# Refining a minibinder against a phage tail assembly protein

The starting design was an 89-residue minibinder that laid its second and third helices against a largely helical target, a phage tail assembly protein from Deefgea, or possibly one domain of it. All structures and binding effects here are model predictions, and experiments might show something different.

Target: MTEKTKQATDQVTEQVNKQTADDGGFLLPSGKRAKQIEPMGKHIKLARRAQAGGADYLFAMIAQITKIDGKGIVAEELDEFTAVDVNSLIEVTLGKL

Starting design: MSEEERVRRLREFYRREYEEKKRFFEENRPYFTETERRIARRIIAWFKEMSGVYDLDELERQADVAYVAIQIFKYLARSALAKKEAAQQ

This is the structural model for those sequences.
Amino acid sequence: MTEKTKQATDQVTEQVNKQTADDGGFLLPSGKRAKQIEPMGKHIKLARRAQAGGADYLFAMIAQITKIDGKGIVAEELDEFTAVDVNSLIEVTLGKL
Amino acid sequence: MSEEERVRRLREFYRREYEEKKRFFEENRPYFTETERRIARRIIAWFKEMSGVYDLDELERQADVAYVAIQIFKYLARSALAKKEAAQQ
């Protein structure tokens, strides 16, 4: 009786913690932890500036709003990501537009 | 240019983008992965929806979103064409 009640409470606590900890973080298929923030006009402006300087616009835009394993990234780092990781980042980015 | 003509030109832009992307996707569907197909269909549907908008402020406000969506689709298109070219070798 006491053991059953304790297990149910622990399960509820874990479920609530997962729900309250979701602040834009997600796992990429490779296992890297990504977090994306809401795209703002400044991110769009900076990505267009990077494109004018020769960078890939999409990768610059993703880099402006994305941290990987708690660290900011630059557009060129995405060249080394797997295609499935990049597509996952793109899909989440699209959902925030 | 009149507001009415500006609305007409913007709606034509969204319609043209929709039709071009839809055609490309239909012609090259085998070279899109399942995830890429979800992304492409979402972008295509969005351009179709925007082509039905008559509110100038809405049409203009969405221009930055349209640019991002175009760049995403170009990325997917380049990937699909590369896979198509490789399959032909």
């Amino acid at each position: 009786m006491t053991e059953k009640t304790k297990q149910a409470t622990d399960q509820v606590t874990e479920q609530v913690n997962k729900q309250t900890a979701d602040d834009g973080g997600f796992l990429l298929p490779s296992g890297k932890r990504a977090k994306q923030i809401e795209p703002m006009g400044k991110h769009i402006k900076l990505a267009r500036r990077a494109q004018a300087g020769g960078a890939d616009y999409l990768f610059a835009m993703i880099a402006q709003i994305t941290k990987i394993d708690g660290k900011g990234i630059v557009a060129e780092e995405l060249d080394e990501f797997t295609a499935v990781d990049v597509n996952s980042l793109i899909e989440v980015t699209l959902g925030k537009l | 240019m009149s507001e009415e003509e500006r609305v007409r030109r913007l709606r034509e832009f969204y319609r043209r983008e929709y039709e071009e992307k839809k055609r490309f996707f239909e012609e090259n569907r085998p070279y899109f992965t399942e995830t890429e197909r979800r992304i492409a269909r979402r972008i295509i549907a969005w351009f179709k929806e925007m082509s039905g908008v008559y509110d100038l402020d809405e049409l203009e406000r969405q221009a930055d979103v349209a640019y991002v969506a175009i760049q995403i689709f170009k990325y997917l298109a380049r990937s699909a064409l590369a896979k198509k070219e490789a399959a032909q070798q």

On the binder's helix 2, Thr35 and Glu36 met the target's Asn87, Arg38 formed a salt bridge with its Glu91, and Ile39, Arg42 and Ile43 lay along its Ile90, Glu91 and Leu94. On helix 3, Ile72 and Tyr75 covered a hydrophobic patch around the target's Leu58 and Ile90. The binder's Asp64 through Gln71 faced the target's Ile44, Arg48, Tyr57 and Leu97, while its Arg78 paired with the target's Asp56.

Each round applied a few swaps to the best design so far and was judged against that design.

## Around the target's Asn87, Ile44 and Leu94

In round 1, Glu36Trp and Asp64Trp were predicted to impair binding severely. The binder's Glu36 had hydrogen-bonded to the target's Asn87, and its Asp64 had rested against the target's Ile44. Bulky indole rings may have fitted poorly in place of these acids, but the variant had no reliable pose to inspect. The starting design was retained.

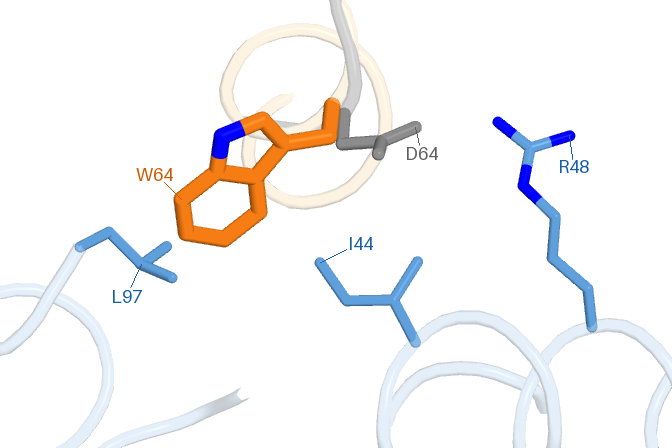
Asp64Trp is overlaid on the earlier pose, with the old side chain gray, the new one orange and the target's Ile44, Arg48 and Leu97 blue. These views use one predicted model apiece and draw its polar contacts as dashes; only those that persist from model to model count as bonds in the text.

Per the model, binding after the round 2 swaps, Thr35Gln and Ile72Met, moved upward. The binder's Thr35 had only leaned on the target's Asn87, whereas the longer glutamine also hydrogen-bonded to the target's Ser88 and Val84 backbone. The flexible Met72 kept isoleucine's contacts with the target's Leu58, Ile90 and Leu94 and reached Thr93 too. Extra reach at either position could explain the gain, and both swaps were carried forward.

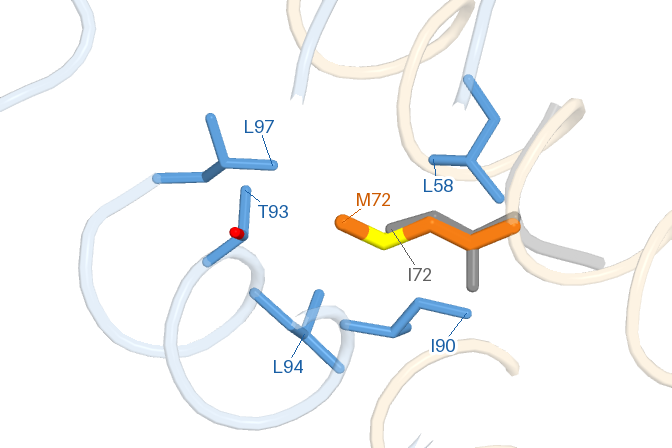
Ile72Met is shown with the target's Leu58, Ile90, Thr93 and Leu94.

Round 3 put Glu36Leu, Asp64Asn and Arg78Pro in the binder: predicted to be a far poorer binder than the best design so far. Leucine could not hydrogen-bond to the target's Asn87, and proline, which tends to disrupt helices, could not bridge to its Asp56. Position 64 also lost its charge. No dependable pose emerged to distinguish these effects.

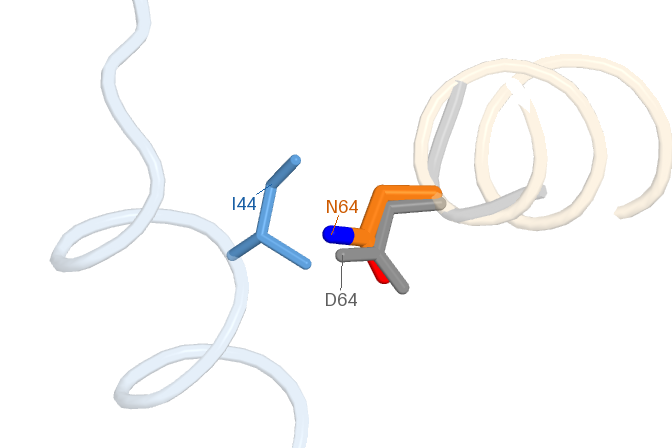
Asp64Asn is overlaid on the earlier pose beside the target's Ile44.

## Facing the target's Tyr57 and Glu91

Asp64Leu and Gln71Ala, in round 4, were expected to weaken binding. Leu64 still touched the target's Ile44 and Ala71 its Tyr57, but the binder's Tyr67 lost its hydrogen bond to the target's Gln51. Replacing polar side chains with hydrophobic ones had apparently bought no useful packing here, and the pair was dropped.

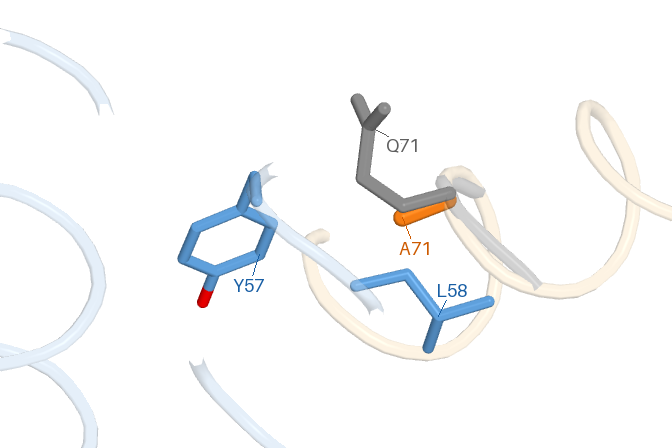
Gln71Ala is shown with the target's Tyr57 and Leu58.

Round 5 brought Val53Ser, Tyr67Phe and Met72Ile, and modelled binding moved downward. The binder's loop position 53 made no steady contact with either side chain. Phe67 still lay against the target's Arg48 and Tyr57 but lacked the hydroxyl that had bonded to Gln51, and Ile72 fell short of the target's Thr93. Either loss could have contributed.

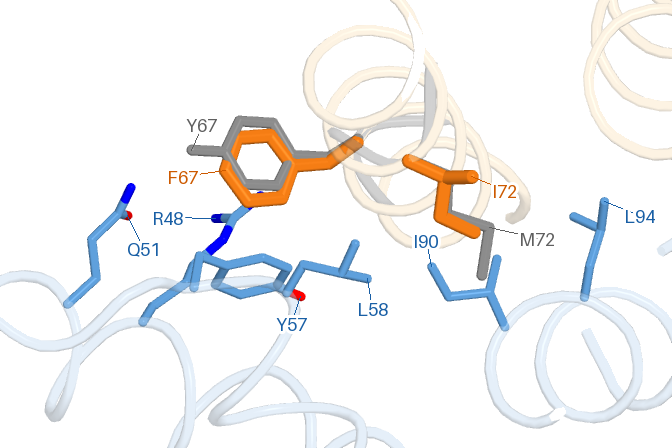
Met72Ile and Tyr67Phe are shown with the target's Arg48, Gln51, Tyr57, Leu58, Ile90 and Leu94.

With Glu36Asn, Arg38Thr and Arg42Tyr, round 6 was predicted to give a much poorer binder, one the model could not place with confidence. Threonine could not replace the salt bridge from the binder's Arg38 to the target's Glu91, and Tyr42 removed another positive charge nearby. The shorter Asn36 may also have missed the target's Asn87.

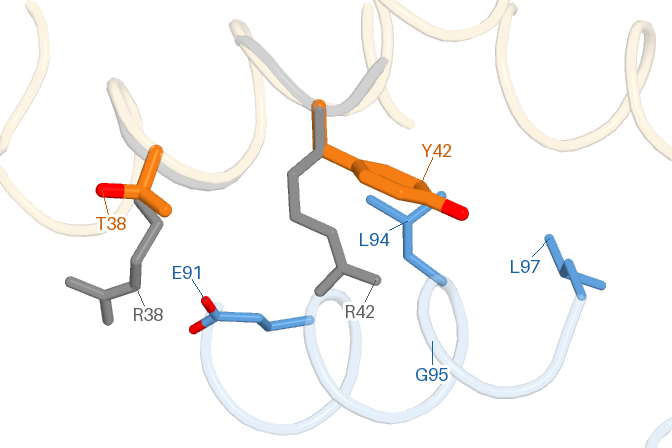
Arg42Tyr and Arg38Thr are overlaid on the earlier pose near the target's Glu91 and Leu94.

In round 7, Val65His and Tyr67Glu made little difference to computed binding. His65 touched the target's Leu97 as valine had. Glu67 stayed against the target's Tyr57 but gave up Arg48 and Gln51, while the binder's Arg42 gained a salt bridge to the target's Glu91. Gains and losses may have cancelled, and the round 2 design remained the best so far.

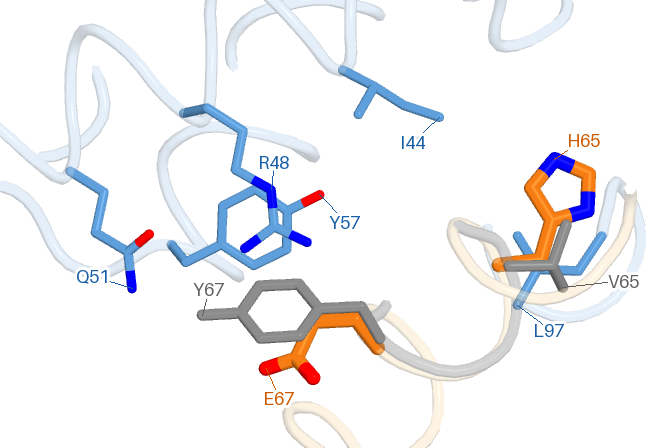
Tyr67Glu and Val65His are shown with the target's Arg48, Gln51, Tyr57 and Leu97.

After Glu36Gln, Arg42Ser and Ile43Phe in round 8, predicted binding fell sharply. The binder's Arg42 and Ile43 had both rested on the target's Leu94. Serine may have been too short and phenylalanine too bulky there, while Gln36 removed a charge facing the target's Asn87. The pose was too uncertain to test these ideas.

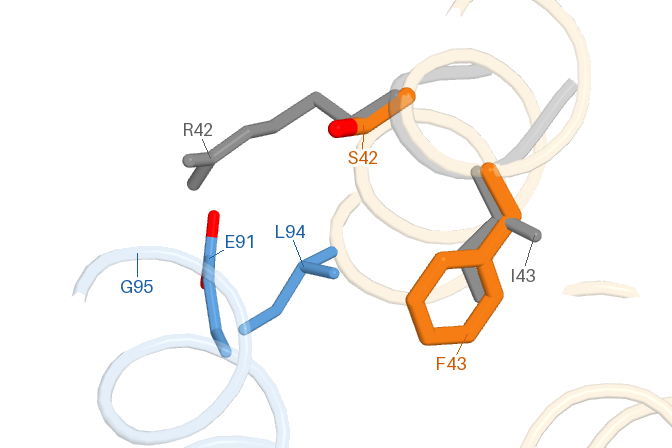
Arg42Ser and Ile43Phe are overlaid on the earlier pose near the target's Glu91 and Leu94.

Round 9 placed Gln35Met, Asp64Tyr and Val65Phe in the binder: expected to be far weaker, with no trustworthy pose. Methionine could not supply glutamine's hydrogen bonds to the target's Val84 and Ser88. The aromatic rings may also have crowded the target's Ile44 and Leu97, where smaller side chains had sat.

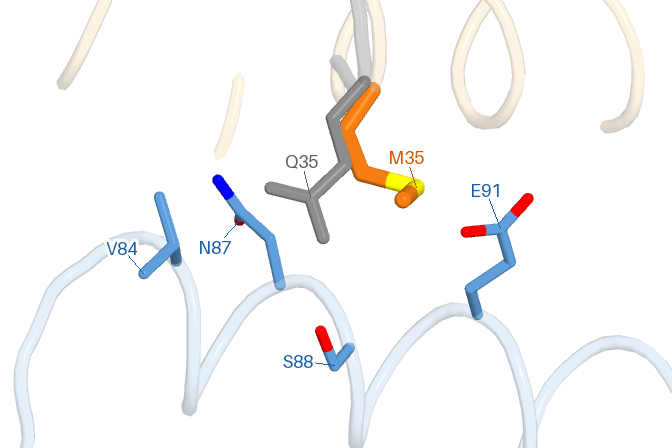
Gln35Met is overlaid on the earlier pose with the target's Val84, Asn87 and Ser88.

## The target's Arg48 and the neighbouring hydrophobic surface

Tyr67Glu, Ala69Val and Gln71Ala, in round 10, were predicted to improve binding. Glu67 traded tyrosine's bond to the target's Gln51 for a salt bridge with Arg48 and a hydrogen bond to Tyr57. Val69 reached the target's Leu94, which alanine had not, and Ala71 still touched its Tyr57. The binder's Asp64 shifted from the target's Ile44 to a salt bridge with Arg48, and its Arg42 from Leu94 to a salt bridge with Glu91.

Tyr67Glu and Gln71Ala had each appeared earlier without a gain, so the benefit may have come from Val69 or from the combination. All three swaps were carried forward.

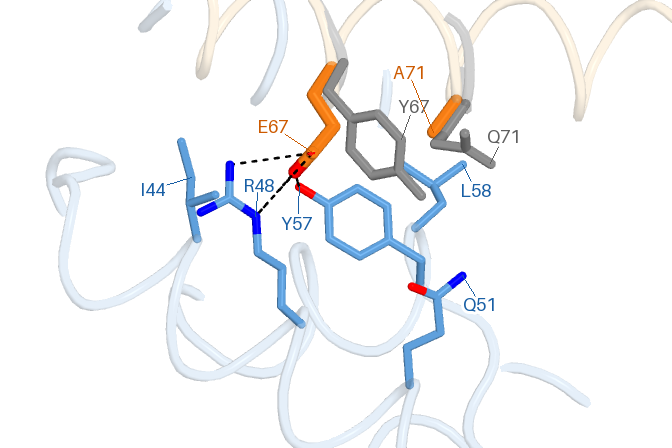
Tyr67Glu and Gln71Ala are shown with the target's Arg48, Gln51 and Tyr57.

Per the model, Ile39Val, Asp64Asn and Leu76Met moved binding downward in round 11. The shorter Val39 kept the target's Glu91 but lost Asn87, and neutral Asn64 gave up the salt bridge to its Arg48. Met76, like leucine, only grazed the target's Asn87. The binder's Glu67 and Ala71 also came away from the target's Tyr57, suggesting that this side of the interface had loosened.

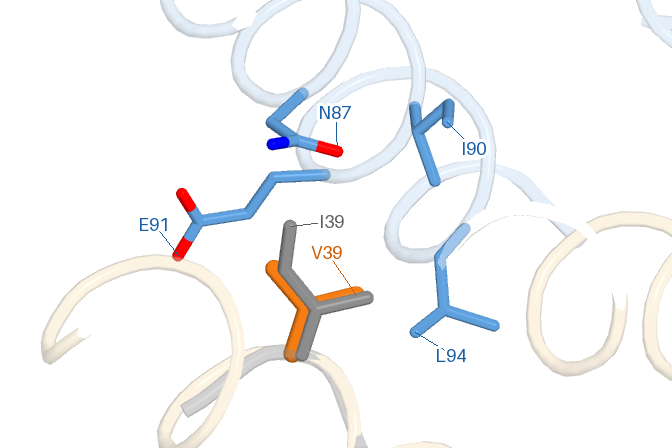
Ile39Val is shown with the target's Asn87, Ile90 and Glu91.

Arg42Lys and Val65Pro gave round 12 a binder predicted to be on par with the best design so far. Lysine preserved the salt bridge to the target's Glu91, suggesting that either positive side chain could serve. Pro65 merely brushed the target's Ile44 and Leu97. Elsewhere, the binder's Asp64 and Met72 regained some packing, while its Glu36 lost the bond to the target's Asn87. Neither swap was kept.

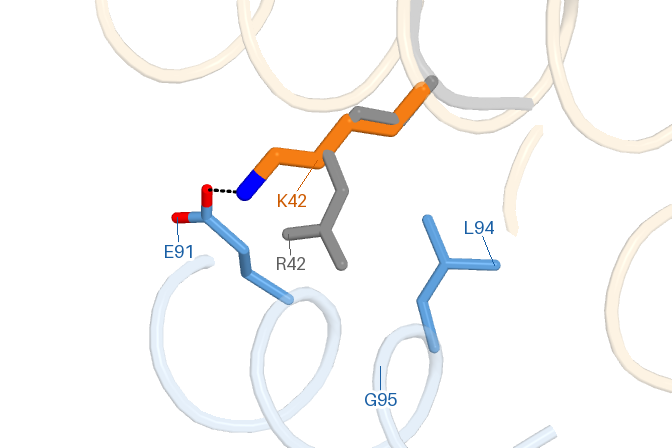
Arg42Lys is shown with the target's Glu91, Leu94 and Gly95.

In round 13, Glu36Met and Tyr75Lys greatly impaired modelled binding, and no reliable pose was found. The ring of the binder's Tyr75 had covered the target's Leu58, Phe59, Val86 and Ile90, a surface that a slender, charged lysine would be expected to suit poorly. Met36 also gave up the hydrogen bond to the target's Asn87.

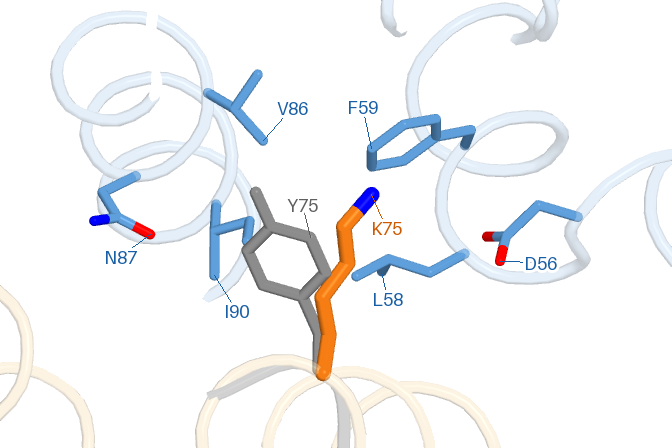
Tyr75Lys is overlaid on the earlier pose with the target's Leu58, Phe59, Val86 and Ile90.

Following Glu67Tyr, Val69Ile and Met72Ile in round 14, computed binding declined. Tyr67 only skimmed the target's Arg48 and Tyr57, where glutamate had made polar bonds. Ile69 added the target's Leu97, and Ile72 picked up Leu58 but again missed Thr93. The binder's Gln35 and Arg42 also lost their bonds to the target's Val84 and Glu91. The added packing apparently did not make up for these losses.

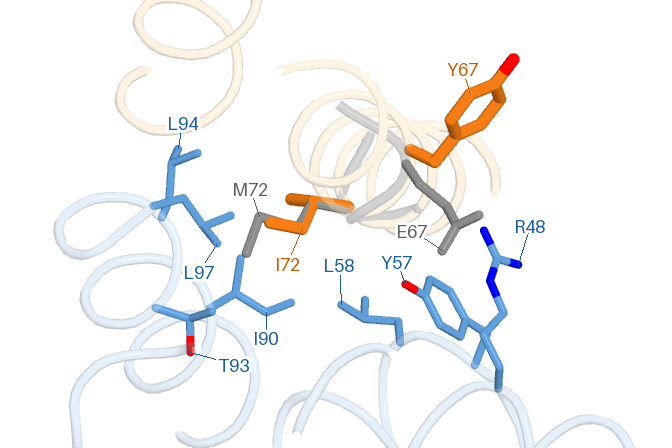
Met72Ile and Glu67Tyr are shown with the target's Arg48, Tyr57, Leu58, Thr93 and Leu94.

## Along the target's Asn87 and Ile90

Round 15 introduced Gln35Thr and Ile39Arg: expected to be a far poorer binder, whose placement was uncertain. In the starting design, threonine had not bonded to the target's Val84 or Ser88. The binder's Ile39 had fitted against the target's Asn87 and Glu91, and a long, charged arginine may have been hard to accommodate there, even beside an acid.

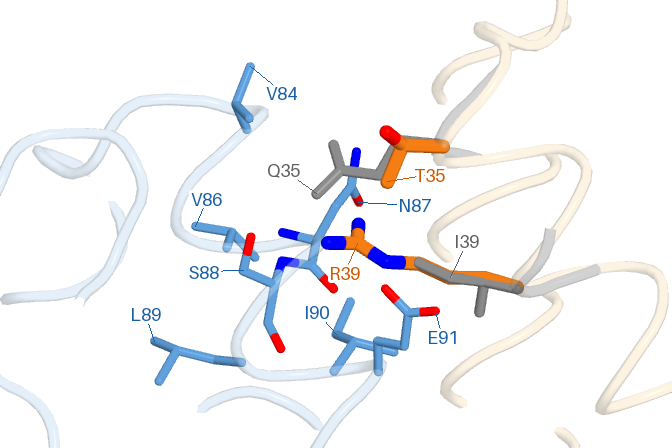
Ile39Arg and Gln35Thr are overlaid on the earlier pose with the target's Val84, Asn87, Ser88 and Glu91.

Met72Leu and Leu76Arg, in round 16, were predicted to weaken binding drastically. Branched leucine may not have matched methionine's fit against the target's Ile90, Thr93 and Leu94. The binder's Leu76 had hardly met the target, so its contacts offered little explanation, and the variant yielded no dependable pose.

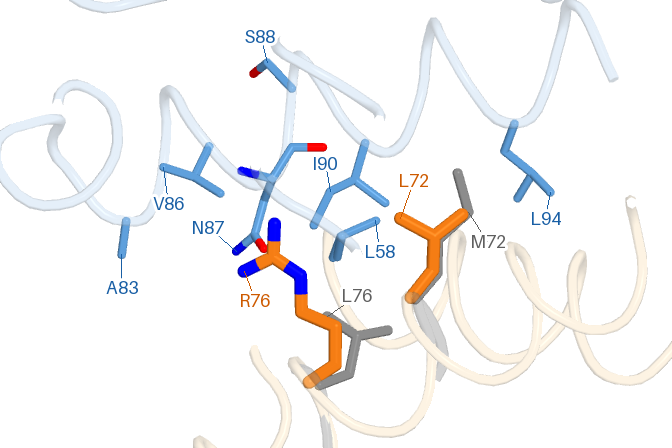
Met72Leu and Leu76Arg are overlaid on the earlier pose with the target's Asn87, Ile90 and Leu94.

Per the model, binding after Glu67Asp, Val69Glu and Tyr75Arg in round 17 dropped steeply, leaving the pose unresolved. Glu69 and Arg75 put charges where the binder had covered the target's Leu94 and the patch around its Phe59, which plausibly carried a heavy cost. Asp67 kept its charge but may have been too short for the target's Arg48 and Tyr57.

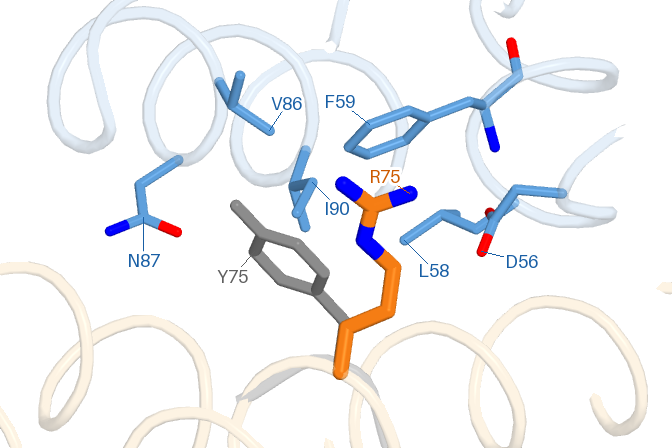
Tyr75Arg is overlaid on the earlier pose with the target's Leu58, Phe59, Val86 and Ile90.

Round 18 put Glu36Ala, Met72Leu and Arg78Ile in the binder: predicted to be much weaker, again without a credible pose. Alanine could not hydrogen-bond to the target's Asn87, nor could isoleucine bridge to its Asp56. Leucine again replaced methionine over the target's Ile90 and Leu94, but its share of the loss could not be separated.

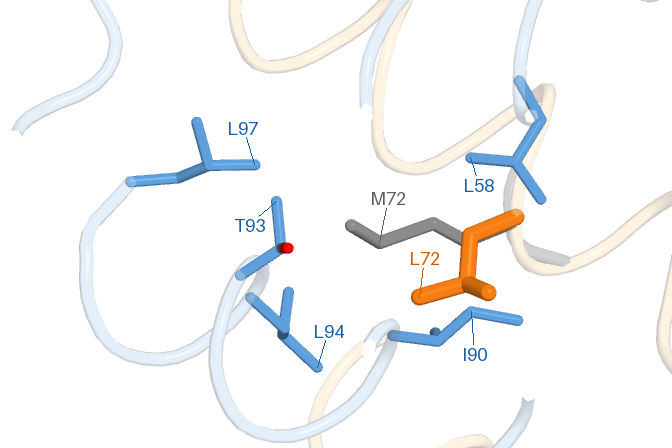
Met72Leu is overlaid on the earlier pose with the target's Ile90, Thr93 and Leu94.

## What this target wants from a binder

The best design overall came from round 10 and carried Thr35Gln, Tyr67Glu, Ala69Val, Gln71Ala and Ile72Met. It was predicted to bind far better than the starting design, with a confidently modelled interface.

Final design: MSEEERVRRLREFYRREYEEKKRFFEENRPYFTEQERRIARRIIAWFKEMSGVYDLDELERQADVAEVVIAMFKYLARSALAKKEAAQQ

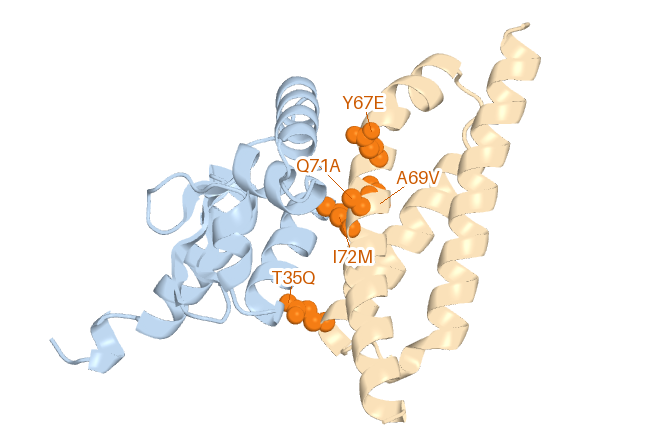
The final complex shows the target in pale blue, the binder in pale orange and the side chains that differ from the start as orange spheres.

The predictions favored a hydrophobic centre, though no swap was tested alone. The binder's Tyr75 covered the target's Leu58, Phe59, Val86 and Ile90, and its flexible Met72 reached Ile90, Thr93 and Leu94. Aliphatic side chains at binder positions 39, 43, 68 and 69 filled in around them, and alanine sufficed at 71. Position 65 appeared more tolerant.

Around that centre, the predictions favored matched polar partners. Acids at binder positions 64 and 67 suited the target's Arg48, positive charges at 38 and 42 suited its Glu91, and arginine at 78 paired with its Asp56. Glutamine at binder position 35 reached the target's Val84 backbone and Ser88. Every variant replacing the binder's Glu36 fared far worse, although round 12 suggested that its hydrogen bond to the target's Asn87 was not the whole reason.

The predictions argued against charges at binder positions 39, 69 and 75, branched replacements for Met72, bulky rings at 64, and the loss of charged partners at the rim.